Side-chain replacements in a minibinder against a YceI family protein

The target is a YceI family protein from Dysgonomonas.

Target sequence: MKNKHFTILYLILLPILSYAQDDSGSKFLFEKFEKGKVIYKKGSTTTASFNYDILTGKMVFMGDNNLIMELANPSLISFININDRVFEHIKNDEFYEKVKLNSETLPLYIRWHSSFIAKGKTGAYGMRSVNNSSTEMKNINQDFNGHTPDLVLGKDVVKQPKNSYLLKIKGKFHKFNSFDSLAKIFKKHELEIKGQLKESNLDFKNIEDVKKAVEYCSQFVE

Starting binder sequence: DDDIDDEDYQVKIGVLDPDLSPEEIVESLMKAVLRHYRKFKKKGKYPKILKLLKKALRELRKIAKEKKFKIKDKKVLKEVEKILS

Predicted starting complex, target first:
């Protein structure tokens, strides 16, 4: 017997009961996991296959045995580069994408977020599969092969985008989630900005329009 | 946050940094579980999730004791003991 692999230490927490979810792809920002480069604050780098969970704002990676995992130490990371996109840990376990703007004076960050609202019916079974005694947790020194299987209780869900944004002004983060709240960040110019944004017929649900609004606002940074 | 069901919680937590020792990995996992515990404890409506997270902390503590791992952050150890007492 050859023990060439030391077990990757990871922890899987499974619920005693689980409901079936529909399309797991709908909770990810990218259609497929993409190769990303992690730059740690200490200067070292590593690579992994990444995606972004739009329910939680977490960066997730493909571990051994194709397990999708969240990062144990997000605060040690300076940023993650995926193709030409940059993701930074800001607070809690959340990552924001730093957006490219023409203006360098007003960095814009996006927390990609959606919520899922159940509006379906209980499926034919009406109940989930139940194991006795059963929170399943694997020994950290072993590969994780077992999960409590989801049983057949389907809910239809509707995905609702709820992105939030941060502006970094003189080292301080300012949150906005509407053109009105964007304008409020620029207190002295709030009414002028509200008027212009209303006249411009921009759509806050369109990220390119949010970028245009922020570019316009950059002229008011003191 | 508001779309999490106490009965549907699932999380998989991994350590990506290849330079960490097994004891540093266990400490990293303890810290991650503690962050989840504090989050759900503050909300006050997730008794099954909190029970699951306590079980995870017990297993991590058991592993650290069996392998004689030193957890360098004393605050982590104190918080784990407080939760599990």
């Amino acid at each position: 017997m050859k023990n060439k692999h030391f077990t990757i230490l990871y922890l899987i927490l499974l619920p005693i009961l689980s409901y079936a979810q529909d399309d797991s792809g709908s909770k990810f920002l990218f259609e497929k996991f993409e190769k990303g480069k992690v730059i740690y604050k200490k200067g070292s780098t590593t690579t992994a296959s990444f995606n972004y969970d739009i329910l939680t704002g977490k960066m997730v990676f493909m571990g051994d045995n194709n397990l999708i995992m969240e990062l144990a130490n997000p605060s040690l990371i300076s940023f993650i580069n995926i193709n030409d996109r940059v993701f930074e840990h800001i607070k809690n376990d959340e990552f924001y994408e730093k957006v490219k703007l023409n203006s360098e004076t007003l960095p814009l960050y996006i927390r990609w977020h959606s919520s899922f609202i159940a509006k379906g019916k209980t499926g034919a079974y009406g109940m989930r599969s139940v194991n006795n005694s059963s929170t399943e947790m694997k020994n950290i020194n072993q590969d994780f092969n077992g999960h409590t299987p989801d049983l057949v209780l389907g809910k239809d869900v509707v995905k609702q985008p709820k992105n939030s944004y941060l502006l970094k002004i003189k080292g301080k983060f300012h949150k906005f989630n509407s053109f009105d709240s964007l304008a409020k960040i620029f207190k002295k110019h709030e009414l002028e900005i509200k008027g212009q944004l209303k006249e411009s017929n921009l759509d806050f649900k369109n990220i390119e329009d949010v970028k245009k609004a922020v570019e316009y606002c950059s002229q008011f940074v003191e | 946050d508001d779309d999490i069901d106490d009965e549907d919680y699932q999380v998989k937590i991994g350590v990506l940094d290849p330079d960490l020792s097994p004891e540093e990995i266990v400490e990293s996992l303890m810290k991650a579980v503690l962050r989840h515990y504090r989050k759900f404890k503050k909300k006050g409506k997730y008794p099954k999730i909190l029970k699951l997270l306590k079980k995870a902390l017990r297993e991590l503590r058991k592993i650290a004791k069996e392998k004689k791992f030193k957890i360098k952050d004393k605050k982590v150890l104190k918080e784990v003991e407080k939760i599990l007492s």

All structures and outcomes here come from computational prediction, not experiment.

1. The starting design is the first working design. Its loop residue V15 grazes target F61 and A72, and I25, in helix 1, rests against target L9. The V15Y/I25V mutant is predicted to bind less strongly. The pose shifts, Y15 still only grazes the same residues, and the shorter V25 loses L9. The added ring seems to bring nothing that offsets this loss.

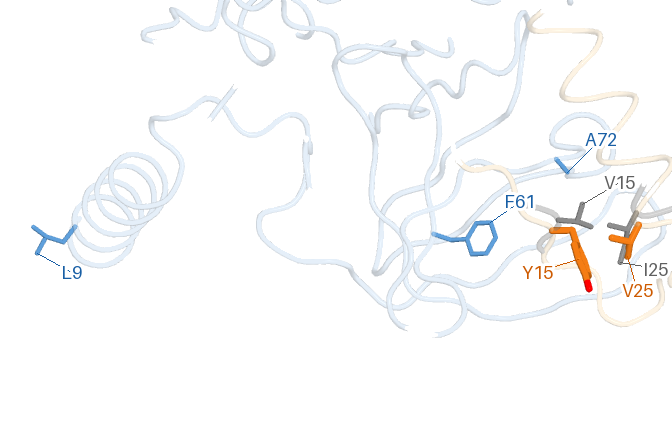
V15Y and I25V near target L9, F61 and A72, with old side chains gray, new ones orange and target residues blue. These views use one predicted model apiece and draw its polar contacts as dashes; the text counts only contacts that most of the models share.

2. G14Q alters the binder's strand where its backbone hydrogen-bonds to target E70 and A72, while S28K replaces a helix 1 serine bonded to target N73. The pair produces much weaker predicted binding. No reliable pose emerges. The paired strands may leave little room beside G14, although K28 could also be responsible.

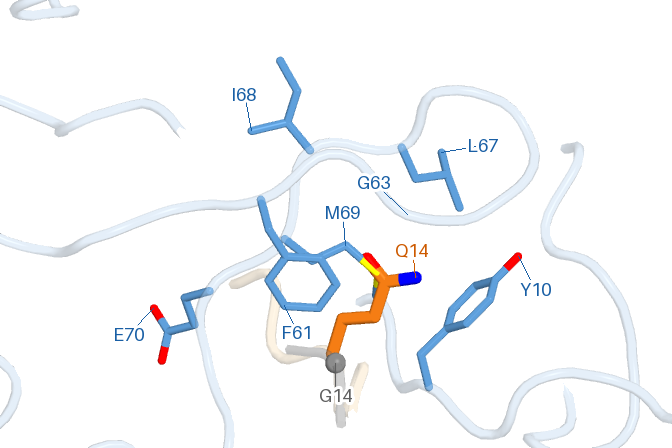
G14Q overlaid on the earlier pose, near target F61, M69 and E70.

3. S28T changes the same serine, and L53I changes a helix 2 residue that brushes target L13. Together they are expected to leave binding about as it is, and neither is kept. T28 only skims target A72 and N73, and I53 has no lasting contact, suggesting that the serine's hydrogen bond is dispensable.

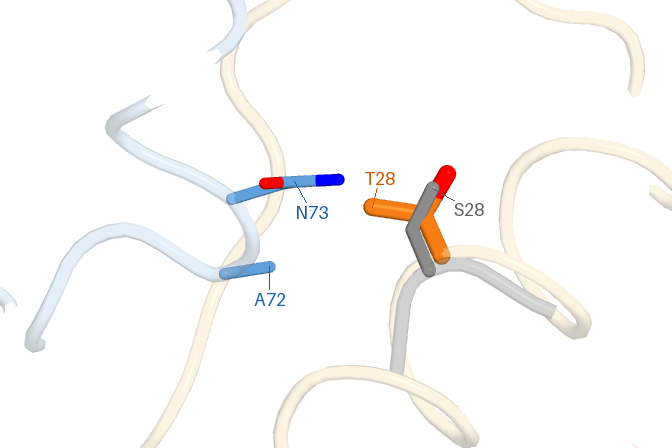
S28T beside target A72 and N73.

4. L16A shortens a loop leucine nestled among target T46, A48, F50, F61 and L71. L29Y enlarges a helix 1 residue lightly touching target L9 and A72. Predicted binding is severely impaired, and the mutant has no dependable pose. Alanine probably underfills the largely hydrophobic pocket, though Y29 may contribute.

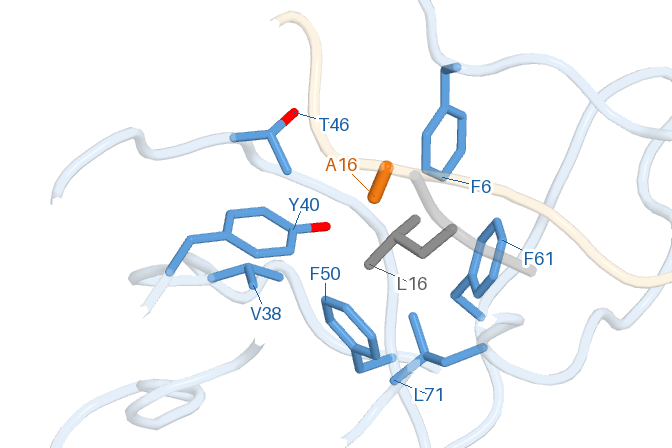
L16A among target T46, F50, F61 and L71.

5. I13R replaces a strand residue that lies against target E70 and A72 and bonds through its backbone to target L11. L16Q replaces the pocket leucine. Predicted affinity drops sharply. The binder cannot be placed with confidence, plausibly because both positions exchange hydrocarbon for polar groups that are costly to bury.

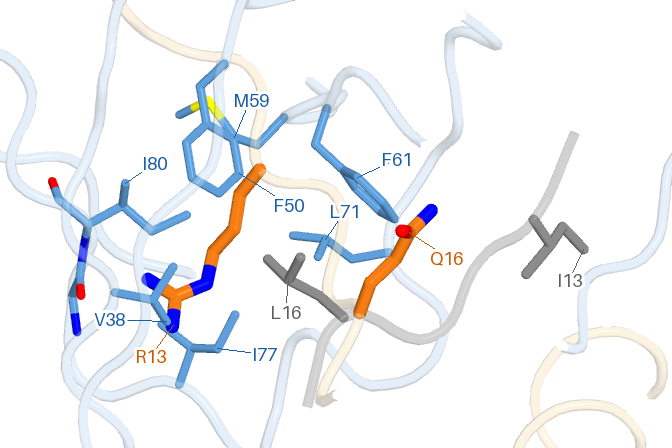
L16Q and I13R overlaid on the earlier pose, with target F50, F61 and L71.

6. D3F changes an N-terminal loop residue with no stable partner, and S28N changes the serine bonded to target N73. Computed binding holds steady, and the working design stays. F3 finds no partner either, while N28 keeps a hydrogen bond to N73 and packs against it. Position 28 appears to accept several small polar side chains.

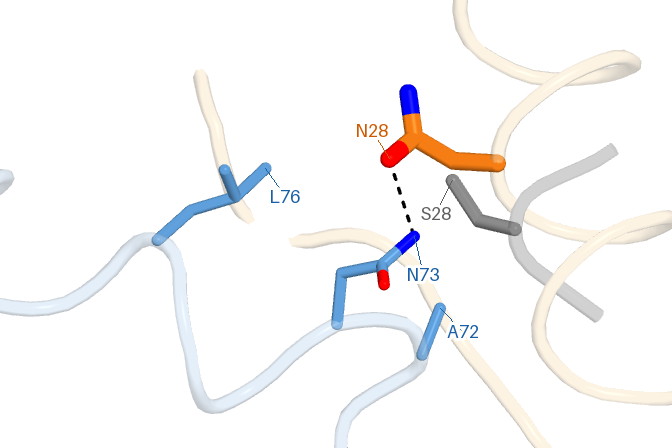
S28N near target A72, N73 and L76.

7. L16P replaces the pocket leucine, and L29N the leucine at the edge of target L9 and A72. This mutant is predicted to bind far less strongly than the working design. Its pose is unresolved. Proline has less reach and restricts the loop, while asparagine may disturb the packing of helix 1.

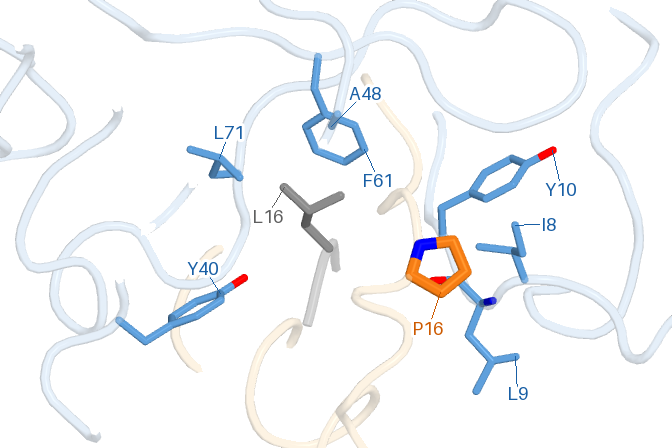
L16P overlaid on the earlier pose, near target A48, F61 and L71.

8. L16Y puts an aromatic ring at the pocket position. R35Y replaces a helix 1 arginine that forms a salt bridge with target D93 and a hydrogen bond to the target's A72 backbone. The modelled result is much weaker binding, without a trustworthy pose. Tyrosine may fit the pocket poorly, but losing the salt bridge is also a possible cause.

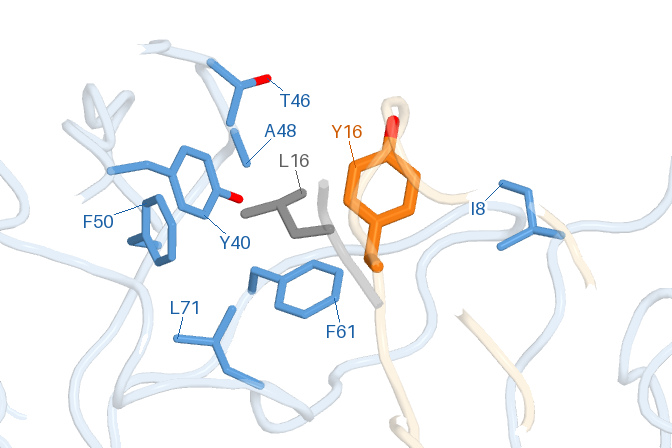
L16Y overlaid on the earlier pose, among target A48, F50, F61 and L71.

9. D8N neutralizes a loop aspartate that pairs with target R128 and both bonds to and lies against target Y19. H36R replaces a helix 1 histidine hydrogen-bonded to target E70. The pair is expected to improve binding, and this mutant becomes the working design. In a shifted pose, N8 retains only the packing against Y19, while R36 forms a salt bridge with E70 and bonds to the target's A72 backbone. A long cationic side chain plausibly suits this acidic spot, although neither replacement is tested alone.

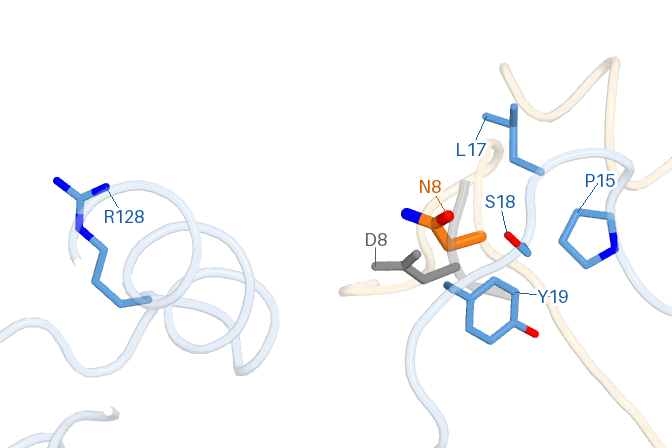
D8N near target Y19 and R128.

10. L16N replaces the leucine held by target A48, F50, F61 and L71, and L29P replaces one now resting on target L9. Predicted binding is greatly impaired. No credible pose is found. An amide is ill suited to a nonpolar pocket, and proline may break helix 1.

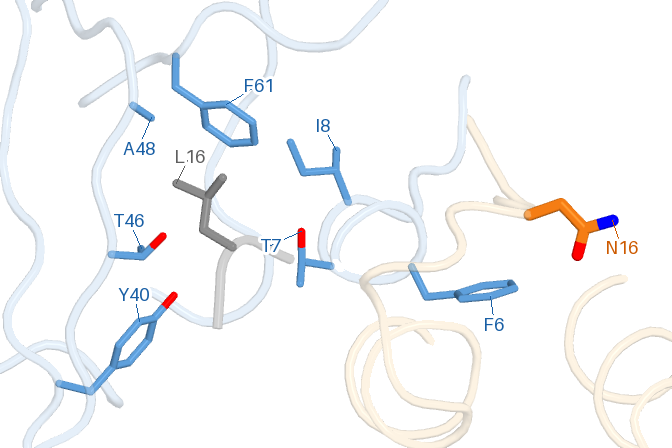
L16N overlaid on the earlier pose, near target Y40, A48 and F61.

11. I13L changes a strand residue now in only light contact with target L9 to L11, M69, E70 and A72. D17S changes a loop aspartate that pairs with target K42, bonds to target S44, and meets target Y40 through packing and a backbone bond. Predicted affinity increases, and both are carried forward. L13 makes a backbone bond to target L11, and S17 keeps only the Y40 contacts. Binder L16 and P18 now also engage Y40, and binder D19 takes over S44. Better seating of the loop may outweigh the lost salt bridge.

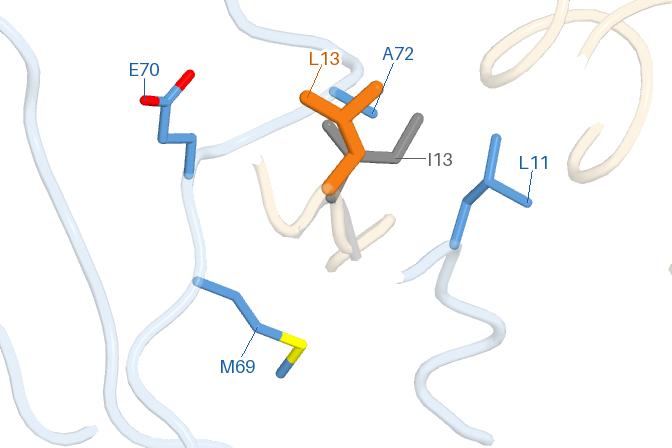
I13L beside target L11, M69, E70 and A72.

12. D19N alters the loop aspartate bonded to target S44. R36Y replaces the arginine that pairs with target E70 but lies near the like-charged target K58. Computed binding deteriorates markedly. N19 loses its partner, Y36 hydrogen-bonds to both K58 and E70, and binder L20 leaves target L76. Neutral hydrogen bonds may be a poor substitute for the salt bridge, though the loosened loop could matter as much.

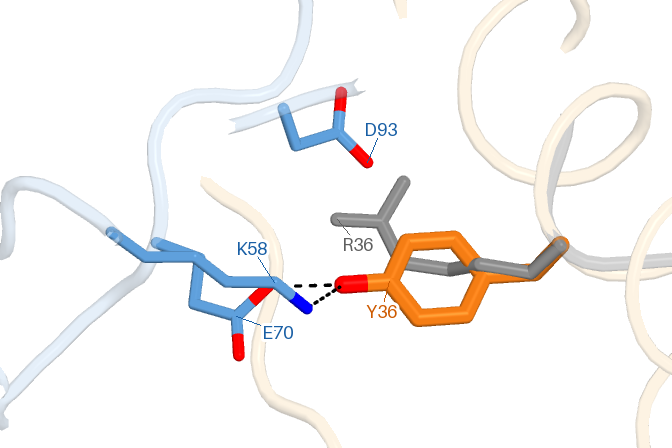
R36Y near target K58, E70 and D93, with the old binder overlaid on the new pose.

13. K12W and G14W both alter the strand. K12 lies against target I12, L67 and M69 with a backbone bond to target E70, and G14 bonds to target E70 and A72. The mutant is predicted to bind far less strongly. Yet these bonds survive in a shifted pose, with W12 touching target L9, Y10, L67 and M69, and W14 touching target F6, F61 and M69. The contacts do not explain the decline, though bulk may strain the strand pairing.

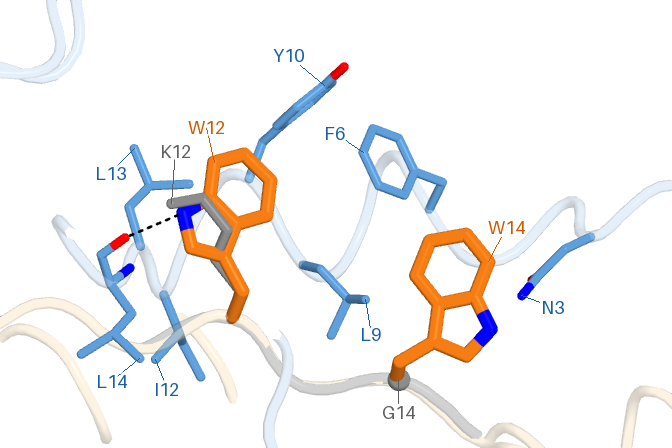
K12W and G14W near target F6, L9, Y10 and I12, with the old binder overlaid on the new pose.

14. D3Y and K39E change residues in the N-terminal loop and helix 1, neither of which has a steady target partner. They produce tighter predicted binding and enter the working design. Y3 lies against target L55 and F116 and hydrogen-bonds to the F116 backbone, perhaps tethering the terminus. Phenylalanine made no such contact in an earlier background, so the hydroxyl or the changed pose may matter. E39 touches nothing consistently, but an electrostatic contribution remains possible.

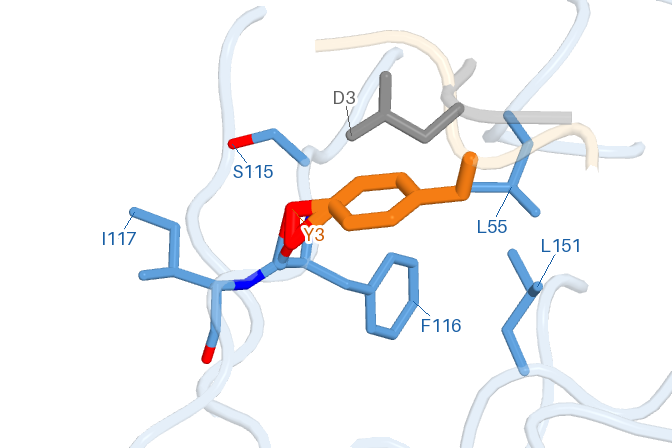
D3Y near target L55 and F116, with the old binder overlaid on the new pose.

15. D6N alters a loop residue without a regular partner, and L13K alters the strand leucine, which now skims target M69, E70 and A72. They are expected to weaken binding greatly. No pose is well supported. Together with the I13R mutant, this suggests that position 13 tolerates positive charge poorly, perhaps because it helps the binder's own packing.

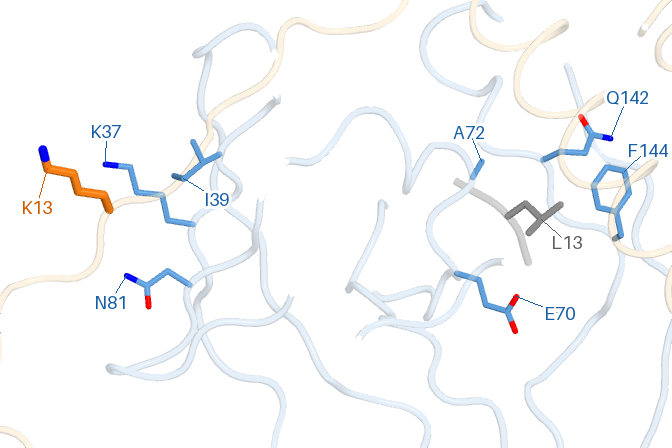
L13K overlaid on the earlier pose, near target E70 and A72.

16. N8V changes a loop residue grazing target P149, and V15M changes one resting on target N73. Predicted binding is strongly impaired. V8 meets target N141 and Q142. M15 enters the pocket of target T46, F50, F61 and L71 and takes over the backbone bond to target Y40, while binder L16 loses that bond and its T46 contact. The loop appears to slip out of register.

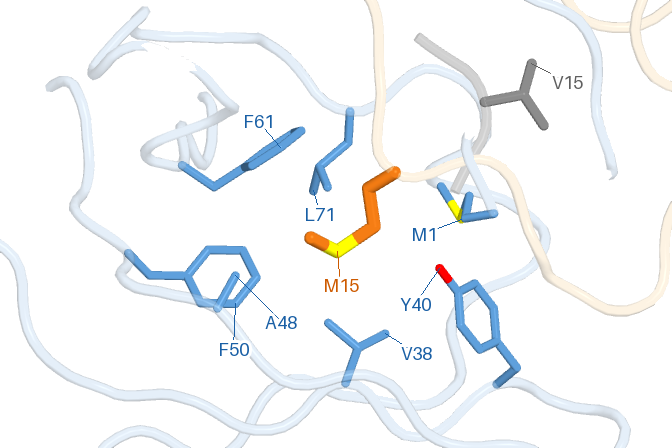
V15M near target Y40, F50, F61 and L71, with the old binder overlaid on the new pose.

The best design is mutant 14, carrying D3Y, D8N, I13L, D17S, H36R and K39E. It has a confidently modelled interface and is predicted to bind far better than the starting design.

Final binder sequence: DDYIDDENYQVKLGVLSPDLSPEEIVESLMKAVLRRYREFKKKGKYPKILKLLKKALRELRKIAKEKKFKIKDKKVLKEVEKILS

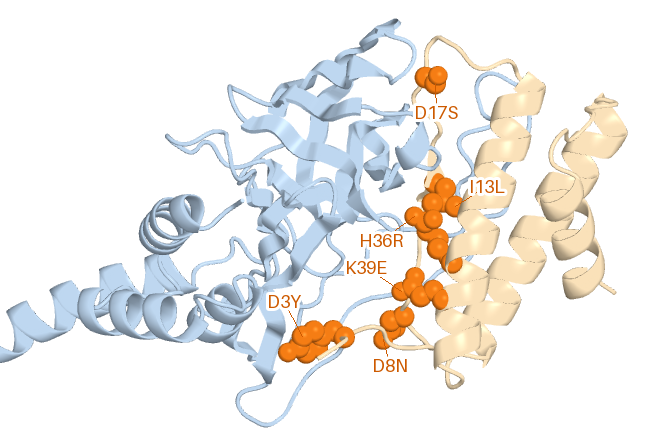
The final complex, with the target pale blue, the binder pale orange and side chains that differ from the start as orange spheres.

The predictions favor a binder strand whose K12 and G14 pair through the backbone with target E70 and A72, followed by L16 in the pocket of target T46, A48, F50, F61 and L71. They favor glycine at binder position 14, an aliphatic residue at 13 and valine at 15. Around this core, the preferred design has S17 and P18 against target Y40, D19 bonded to target S44, arginines at 35 and 36 facing target D93 and E70, and Y3 on target L55 and F116.

They disfavor any tested replacement of binder L16, positive charge at 13, bulk at 12, 14 or 15, and tyrosine in place of either arginine. Because every mutant carries two replacements, these preferences are inferences, best supported where the pattern recurs, as at position 16.